# Nanobody variants against a transcriptional regulator

Target, a transcriptional regulator: MTSPAPLPSRLIGVTDRIPPSLSLLRGPSQGAVRLPLRLAWSGLTEFDVADARQRLTLYRTLMDCGQLDDIVRYVNAALFRRDWPRIRRLTARRVVAVWERRLPELTA

Starting nanobody, numbered sequentially along the chain: QLQLVESGGGLVQAGGSLRLSCTASGSFLNSGWFRQGPGKEREFVAYILRSRGTLYYADSVKGRFTISRDNAKNTLYLQMNSLKSEDTAVYYCAAESYALEVALVWGKGTRVTVSS

The predicted pose of the binder on its target:
């Protein structure tokens, strides 16, 4: 039985996608990433990680639609930390707050 | 407020096993174990998602450590096998609190010393 409070129930889906530490992340720092079709909402399945705009789209797609295993597999810790100021400006405040509370190193 | 109490730490020889327990004062969401060795930053060890039971481990402990939880007892466990001197640390239980919008609550820690 999960918490009866509506806020914890809505947050469970978000918190389940947040890694417990950036050290868990295994994504490449360069090269192409090919997403599985279940994550290819835009129709684009391949992303050049060295390209900042493509990488931003990739990481936001993973945050919005991925499971934690996807985030672990495709996100690079250093690049995510570098991109975070831009990602946070493009993400709903409530979601940003949860990520920053769980991973304070994103705002260090 | 959620409180966490670790137990089961101690002195053990390399190659040995130890089981840590973390008893919570109430129910909690996702939870895990972290550790801090002498002169080092706190590092991730293992994590378990409440909703799916999915398990995550640091590379340094995969295959040797097993995390589990007993929701009826509000207790989290860490079974540590094939212990190495590098596993010497204070081990902390951490859990996401329903009341704190998923901020982690931390126990005081339990010391594990692995001797050669």
């Amino acid at each position: 039985m999960t918490s009866p409070a509506p806020l914890p129930s809505r947050l469970i889906g978000v918190t389940d996608r947040i890694p417990p530490s950036l050290s868990l992340l295994r994504g490449p720092s360069q090269g192409a990433v090919r997403l599985p079709l279940r994550l290819a909402w835009s129709g684009l399945t391949e992303f050049d990680v060295a390209d900042a705009r493509q990488r931003l789209t990739l990481y936001r797609t993973l945050m919005d639609c991925g499971q934690l295993d996807d985030i672990v597999r495709y996100v690079n810790a250093a690049l995510f930390r570098r991109d975070w100021p831009r990602i946070r400006r493009l993400t709903a405040r409530r979601v940003v707050a949860v990520w920053e509370r769980r991973l304070p190193e994103l705002t260090a | 407020q959620l409180q966490l109490v670790e137990s089961g730490g101690g002195l053990v020889q390399a190659g040995g096993s130890l089981r840590l327990s973390c008893t919570a004062s109430g129910s909690f969401l996702n939870s895990g174990w972290f550790r801090q060795g002498p002169g080092k930053e706190r590092e991730f060890v293992a994590y378990i998602l409440r909703s799916r039971g999915t398990l995550y481990y640091a590379d340094s402990v995969k295959g040797r450590f097993t995390i589990s939880r007993d929701n009826a007892k509000n207790t989290l466990y860490l079974q540590m096998n094939s212990l190495k001197s590098e596993d010497t640390a204070v081990y902390y239980c951490a859990a996401e609190s329903y009341a704190l919008e998923v901020a982690l609550v931390w126990g005081k820690g339990t010391r594990v010393t692995v001797s050669s």

All structures and binding effects were computed rather than measured.

## 1. Glutamate 96 to tryptophan

Judged against the starting parent sequence, the tryptophan 96 mutant's predicted hold on the target was looser. Glutamate had both packed against target Arg102 and formed a salt bridge with it. Tryptophan kept the packing but had no charge to offer, suggesting that the ion pair mattered.

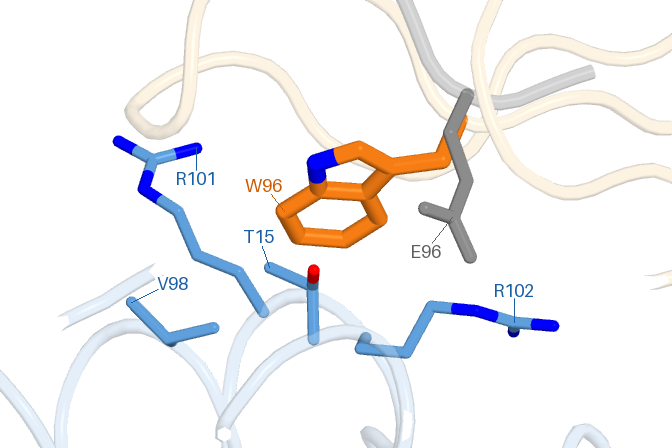
Glutamate 96 (gray) to tryptophan (orange), with target Thr15, Val98, Arg101 and Arg102 (blue). Throughout, dashed lines are the polar contacts of just the one model drawn; the text goes by what most predictions agree on, which may be fewer bonds.

## 2. Valine 102 to glycine

Versus the parent sequence, valine 102 to glycine was predicted to bind better. Valine had rested against target Thr15, whereas glycine's backbone hydrogen-bonded to target Arg102. Removing the branched side chain may have let the main chain settle closer. This mutant became the parent sequence.

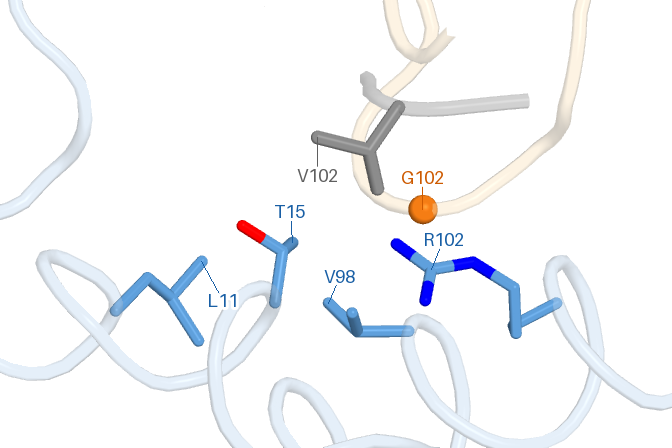
Valine 102 to glycine, with target Thr15 and Arg102.

## 3. Tyrosine 56 to histidine

With histidine 56 in place, modelled binding was about as good as before, and tyrosine stayed. The smaller ring still touched target Leu24 and Leu68 and hydrogen-bonded to Asp69, though it no longer packed against that aspartate. Contacts elsewhere were both gained and lost.

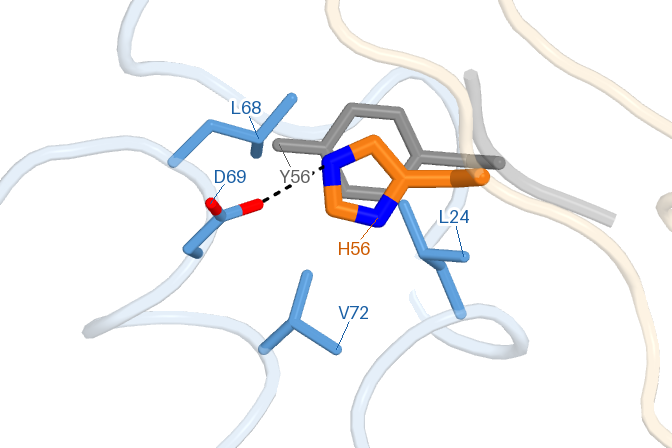
Tyrosine 56 to histidine, with target Leu24, Leu68 and Asp69.

## 4. Glutamate 101 to leucine

The result of glutamate 101 to leucine was improved predicted binding. Glutamate had touched target Leu7 and formed a salt bridge with Arg101. Leucine gave up the bridge, kept the Leu7 contact and a backbone hydrogen bond to Arg101, and reached target Leu11, Ile12 and Val98. Covering this hydrophobic patch probably outweighed the lost ion pair. Binder Leu100 also came to rest on target Arg101. The replacement was carried forward.

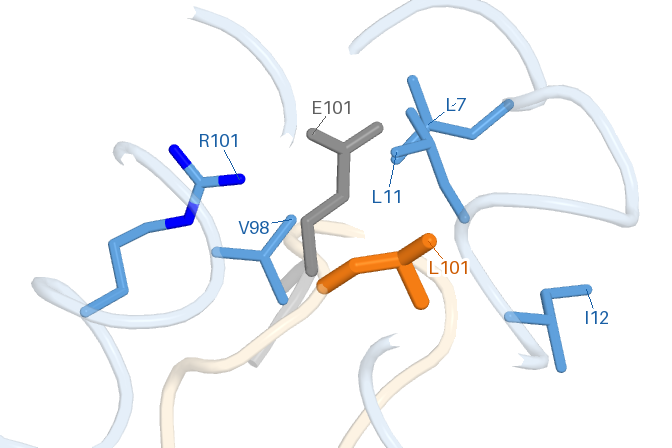
Glutamate 101 to leucine, with target Leu7, Leu11, Ile12, Val98 and Arg101.

## 5. Tyrosine 56 to phenylalanine

The phenylalanine 56 mutant's predicted hold was about as firm as the parent sequence's, so tyrosine remained. Removing the hydroxyl cost the hydrogen bond to target Asp69, while the ring kept its packing and added target Val72. Either the bond contributed little or the extra contact compensated.

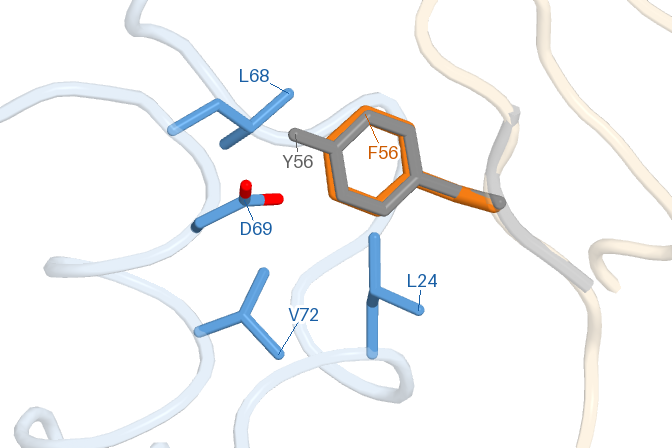
Tyrosine 56 to phenylalanine, with target Leu24, Leu68, Asp69 and Val72.

## 6. Glutamate 96 to histidine

Glutamate 96 to histidine was predicted to bind far worse than the parent sequence. The complex could not be modelled reliably, leaving no new contacts to interpret. Histidine could not have supplied glutamate's negative charge to target Arg102, which may explain part of the loss.

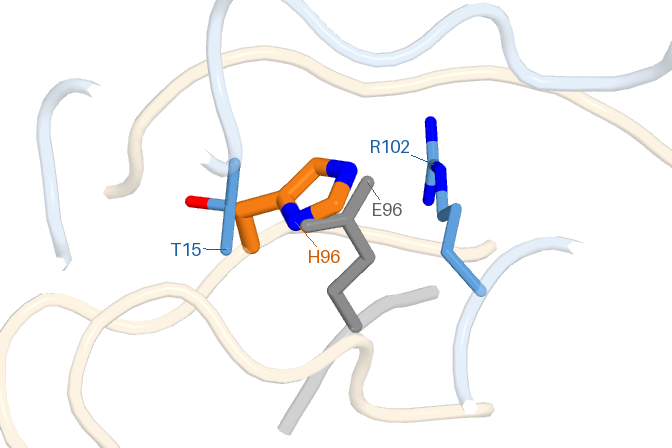
Glutamate 96 to histidine, with target Thr15 and Arg102.

## 7. Alanine 99 to leucine

With leucine at position 99, the target was predicted to be engaged about as well as before. Neither side chain made a consistent contact, so the added hydrophobic bulk apparently had nothing to cover. Alanine stayed.

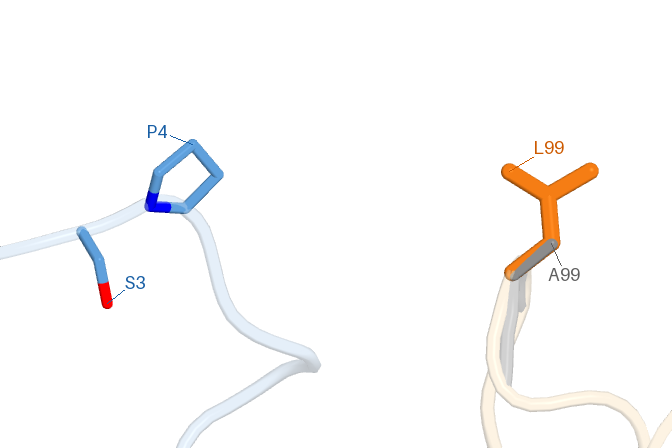
Alanine 99 to leucine, with target Ser3 and Pro4.

## 8. Serine 51 to lysine

Serine 51 to lysine left computed binding essentially unaffected and was not kept. Serine had hydrogen-bonded to target Asp16, while lysine only grazed it. Placing opposite charges near each other did not produce a salt bridge.

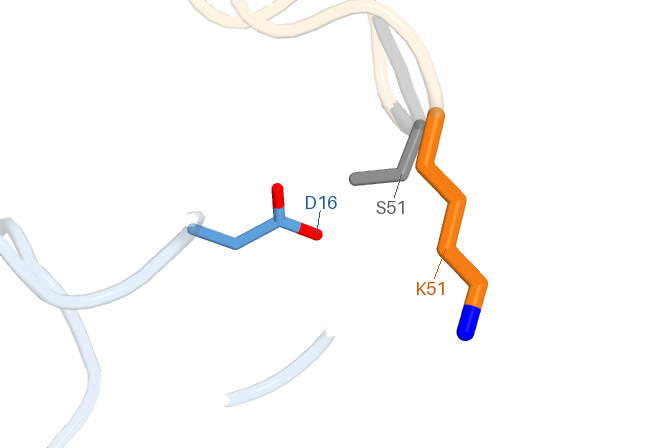
Serine 51 to lysine, with target Asp16.

## 9. Glycine 102 to glutamine

Against the parent sequence, the glutamine 102 mutant's modelled hold was far looser. Its backbone still hydrogen-bonded to target Arg102, but the binder shifted. Binder Leu100 and Ala103 lost contact with target Arg101, and binder Leu101 left target Leu11. Making room for a side chain seemed to disrupt the neighbours' packing.

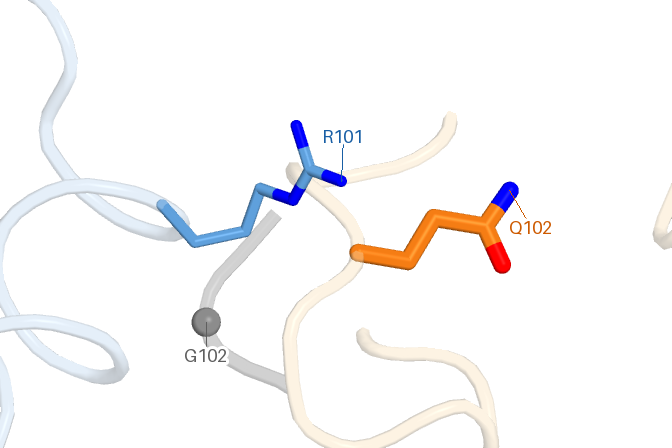
Glycine 102 to glutamine, with target Arg101 and the old binder overlaid on the new pose.

## 10. Glycine 102 to asparagine

Versus the parent sequence, glycine 102 to asparagine was predicted to bind far worse. Asparagine packed against target Val98 and Arg101, but the backbone bond to target Arg102 disappeared, as did binder Leu100's contact with Arg101. Together with valine and glutamine, this suggested that the loop fitted best without a side chain here.

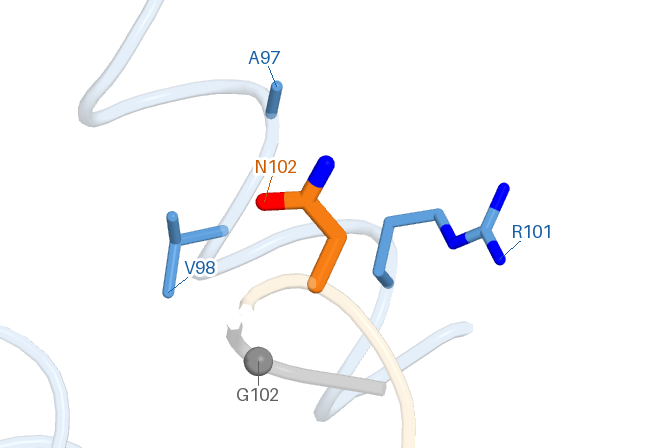
Glycine 102 to asparagine, with target Ala97, Val98 and Arg101 and the old binder overlaid on the new pose.

## 11. Leucine 104 to glutamate

With glutamate 104 in place, predicted engagement was far poorer than the parent sequence's. Glutamate preserved leucine's packing against target Arg102 and added a salt bridge. However, binder Gly102 lost its backbone bond to that arginine, and binder Leu100 left target Arg101. The new ion pair may not have repaid these losses and the cost of stripping water from a charge.

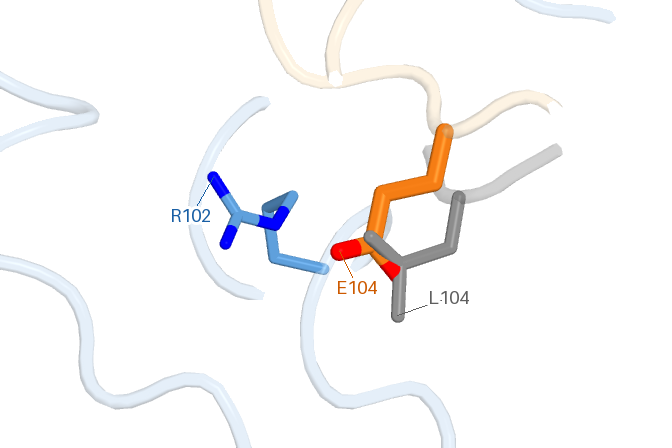
Leucine 104 to glutamate, with target Arg102.

## 12. Glutamate 96 to threonine

Glutamate 96 to threonine gave poorer predicted binding. The short, neutral side chain scarcely reached target Arg102, and the salt bridge vanished. Other contacts rearranged, with binder Ser51 losing its bond to target Asp16. Like tryptophan and histidine, threonine pointed to a need for negative charge here, and glutamate stayed.

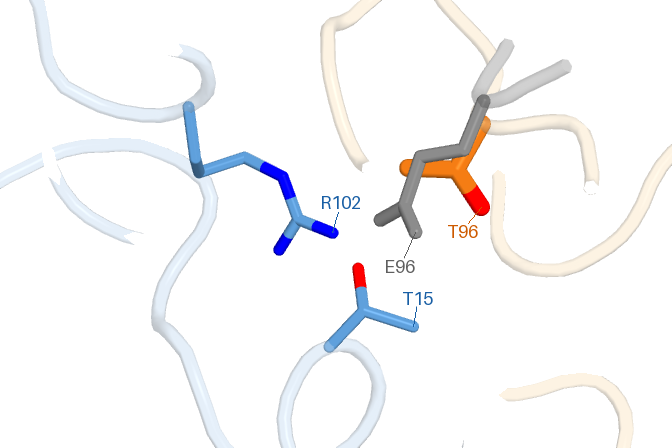
Glutamate 96 to threonine, with target Thr15 and Arg102.

## 13. Serine 51 to tyrosine

The tyrosine 51 mutant's computed hold was neither clearly firmer nor looser than the parent sequence's. It traded serine's hydrogen bond to target Asp16 for one to the backbone of target Pro6, apparently an even exchange. Serine was retained.

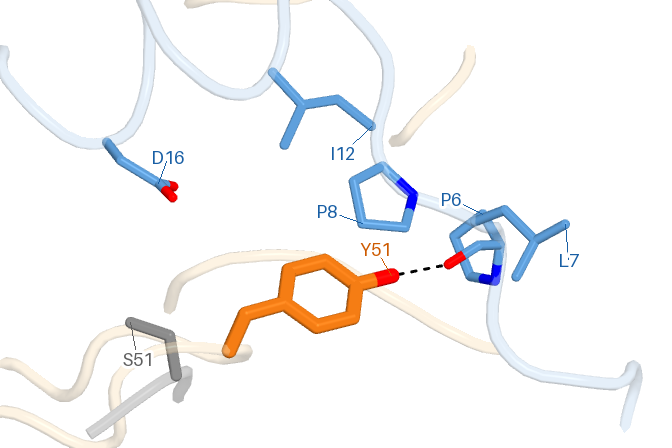
Serine 51 to tyrosine, with target Pro6, Ile12 and Asp16.

## 14. Serine 51 to threonine

Serine 51 to threonine was predicted to bind about equally well and was not adopted. Despite having a hydroxyl, threonine only brushed target Asp16. As with lysine, serine's hydrogen bond appeared dispensable.

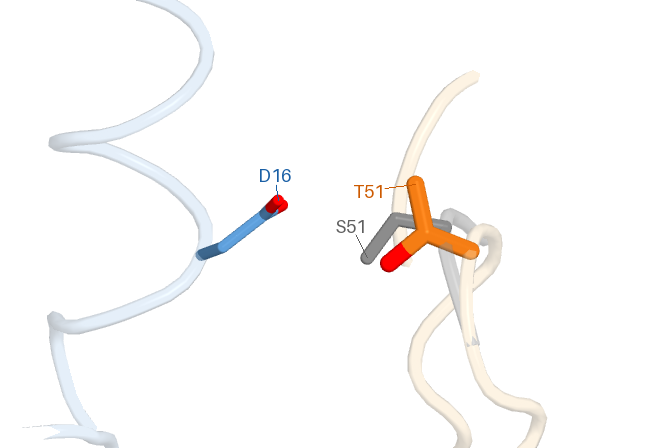
Serine 51 to threonine, with target Asp16.

## 15. Alanine 99 to tyrosine

With tyrosine 99 in place, modelled engagement roughly matched the parent sequence's. Alanine had made no lasting contact, and even this large ring only skimmed target Pro4. Binder Arg52 gained a hydrogen bond to target Gln67 without evident benefit. Alanine remained.

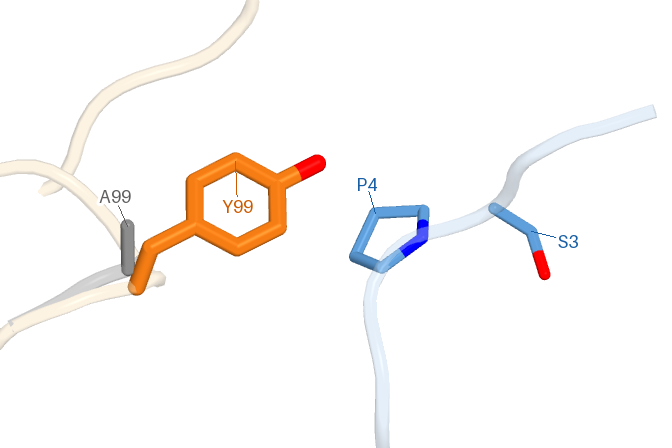
Alanine 99 to tyrosine, with target Ser3 and Pro4.

## 16. Leucine 104 to phenylalanine

Leucine 104 to phenylalanine improved predicted binding and was kept. Leucine had touched only target Arg102, whereas the ring also reached target Pro20. Aromatic faces pack well against both proline and arginine, which plausibly explained the gain. Binder Tyr47 also gained a hydrogen bond to target Arg102 and contact with Leu68, although binder Phe44 lost contact with target Leu24.

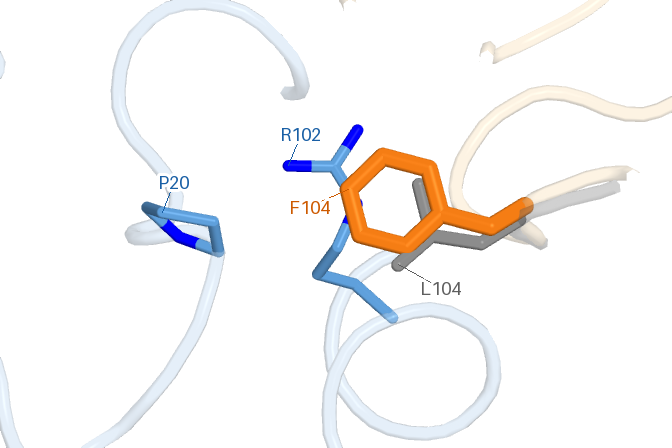
Leucine 104 to phenylalanine, with target Pro20 and Arg102.

## What the predictions favored

The best design combined glutamate 101 to leucine, valine 102 to glycine and leucine 104 to phenylalanine. It had a confidently modelled interface and was predicted to bind far better than the start.

Final sequence: QLQLVESGGGLVQAGGSLRLSCTASGSFLNSGWFRQGPGKEREFVAYILRSRGTLYYADSVKGRFTISRDNAKNTLYLQMNSLKSEDTAVYYCAAESYALLGAFVWGKGTRVTVSS

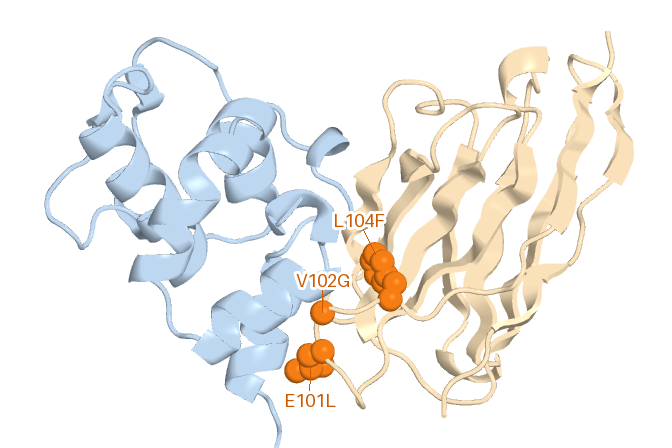
The final complex, with the target pale blue, the binder pale orange and the replaced side chains as orange spheres.

The predictions favored a binder that surrounded target Arg102 with an acid at position 96, a glycine backbone at 102 and an aromatic ring at 104 that also reached target Pro20. At binder position 101, they preferred a hydrophobic side chain covering target Leu11, Ile12 and Val98.

Binder Phe34, Phe44 and Tyr47 also packed around target Pro20, and binder Asp59 paired with target Arg26, though these positions were not varied. Binder position 56 accepted each aromatic ring tried, and positions 51 and 99 tolerated quite different side chains.

The changes to avoid in the binder were removing the acid at 96, adding a side chain at 102, and placing glutamate at 101 or 104, where hydrophobic packing was predicted to serve better than a salt bridge.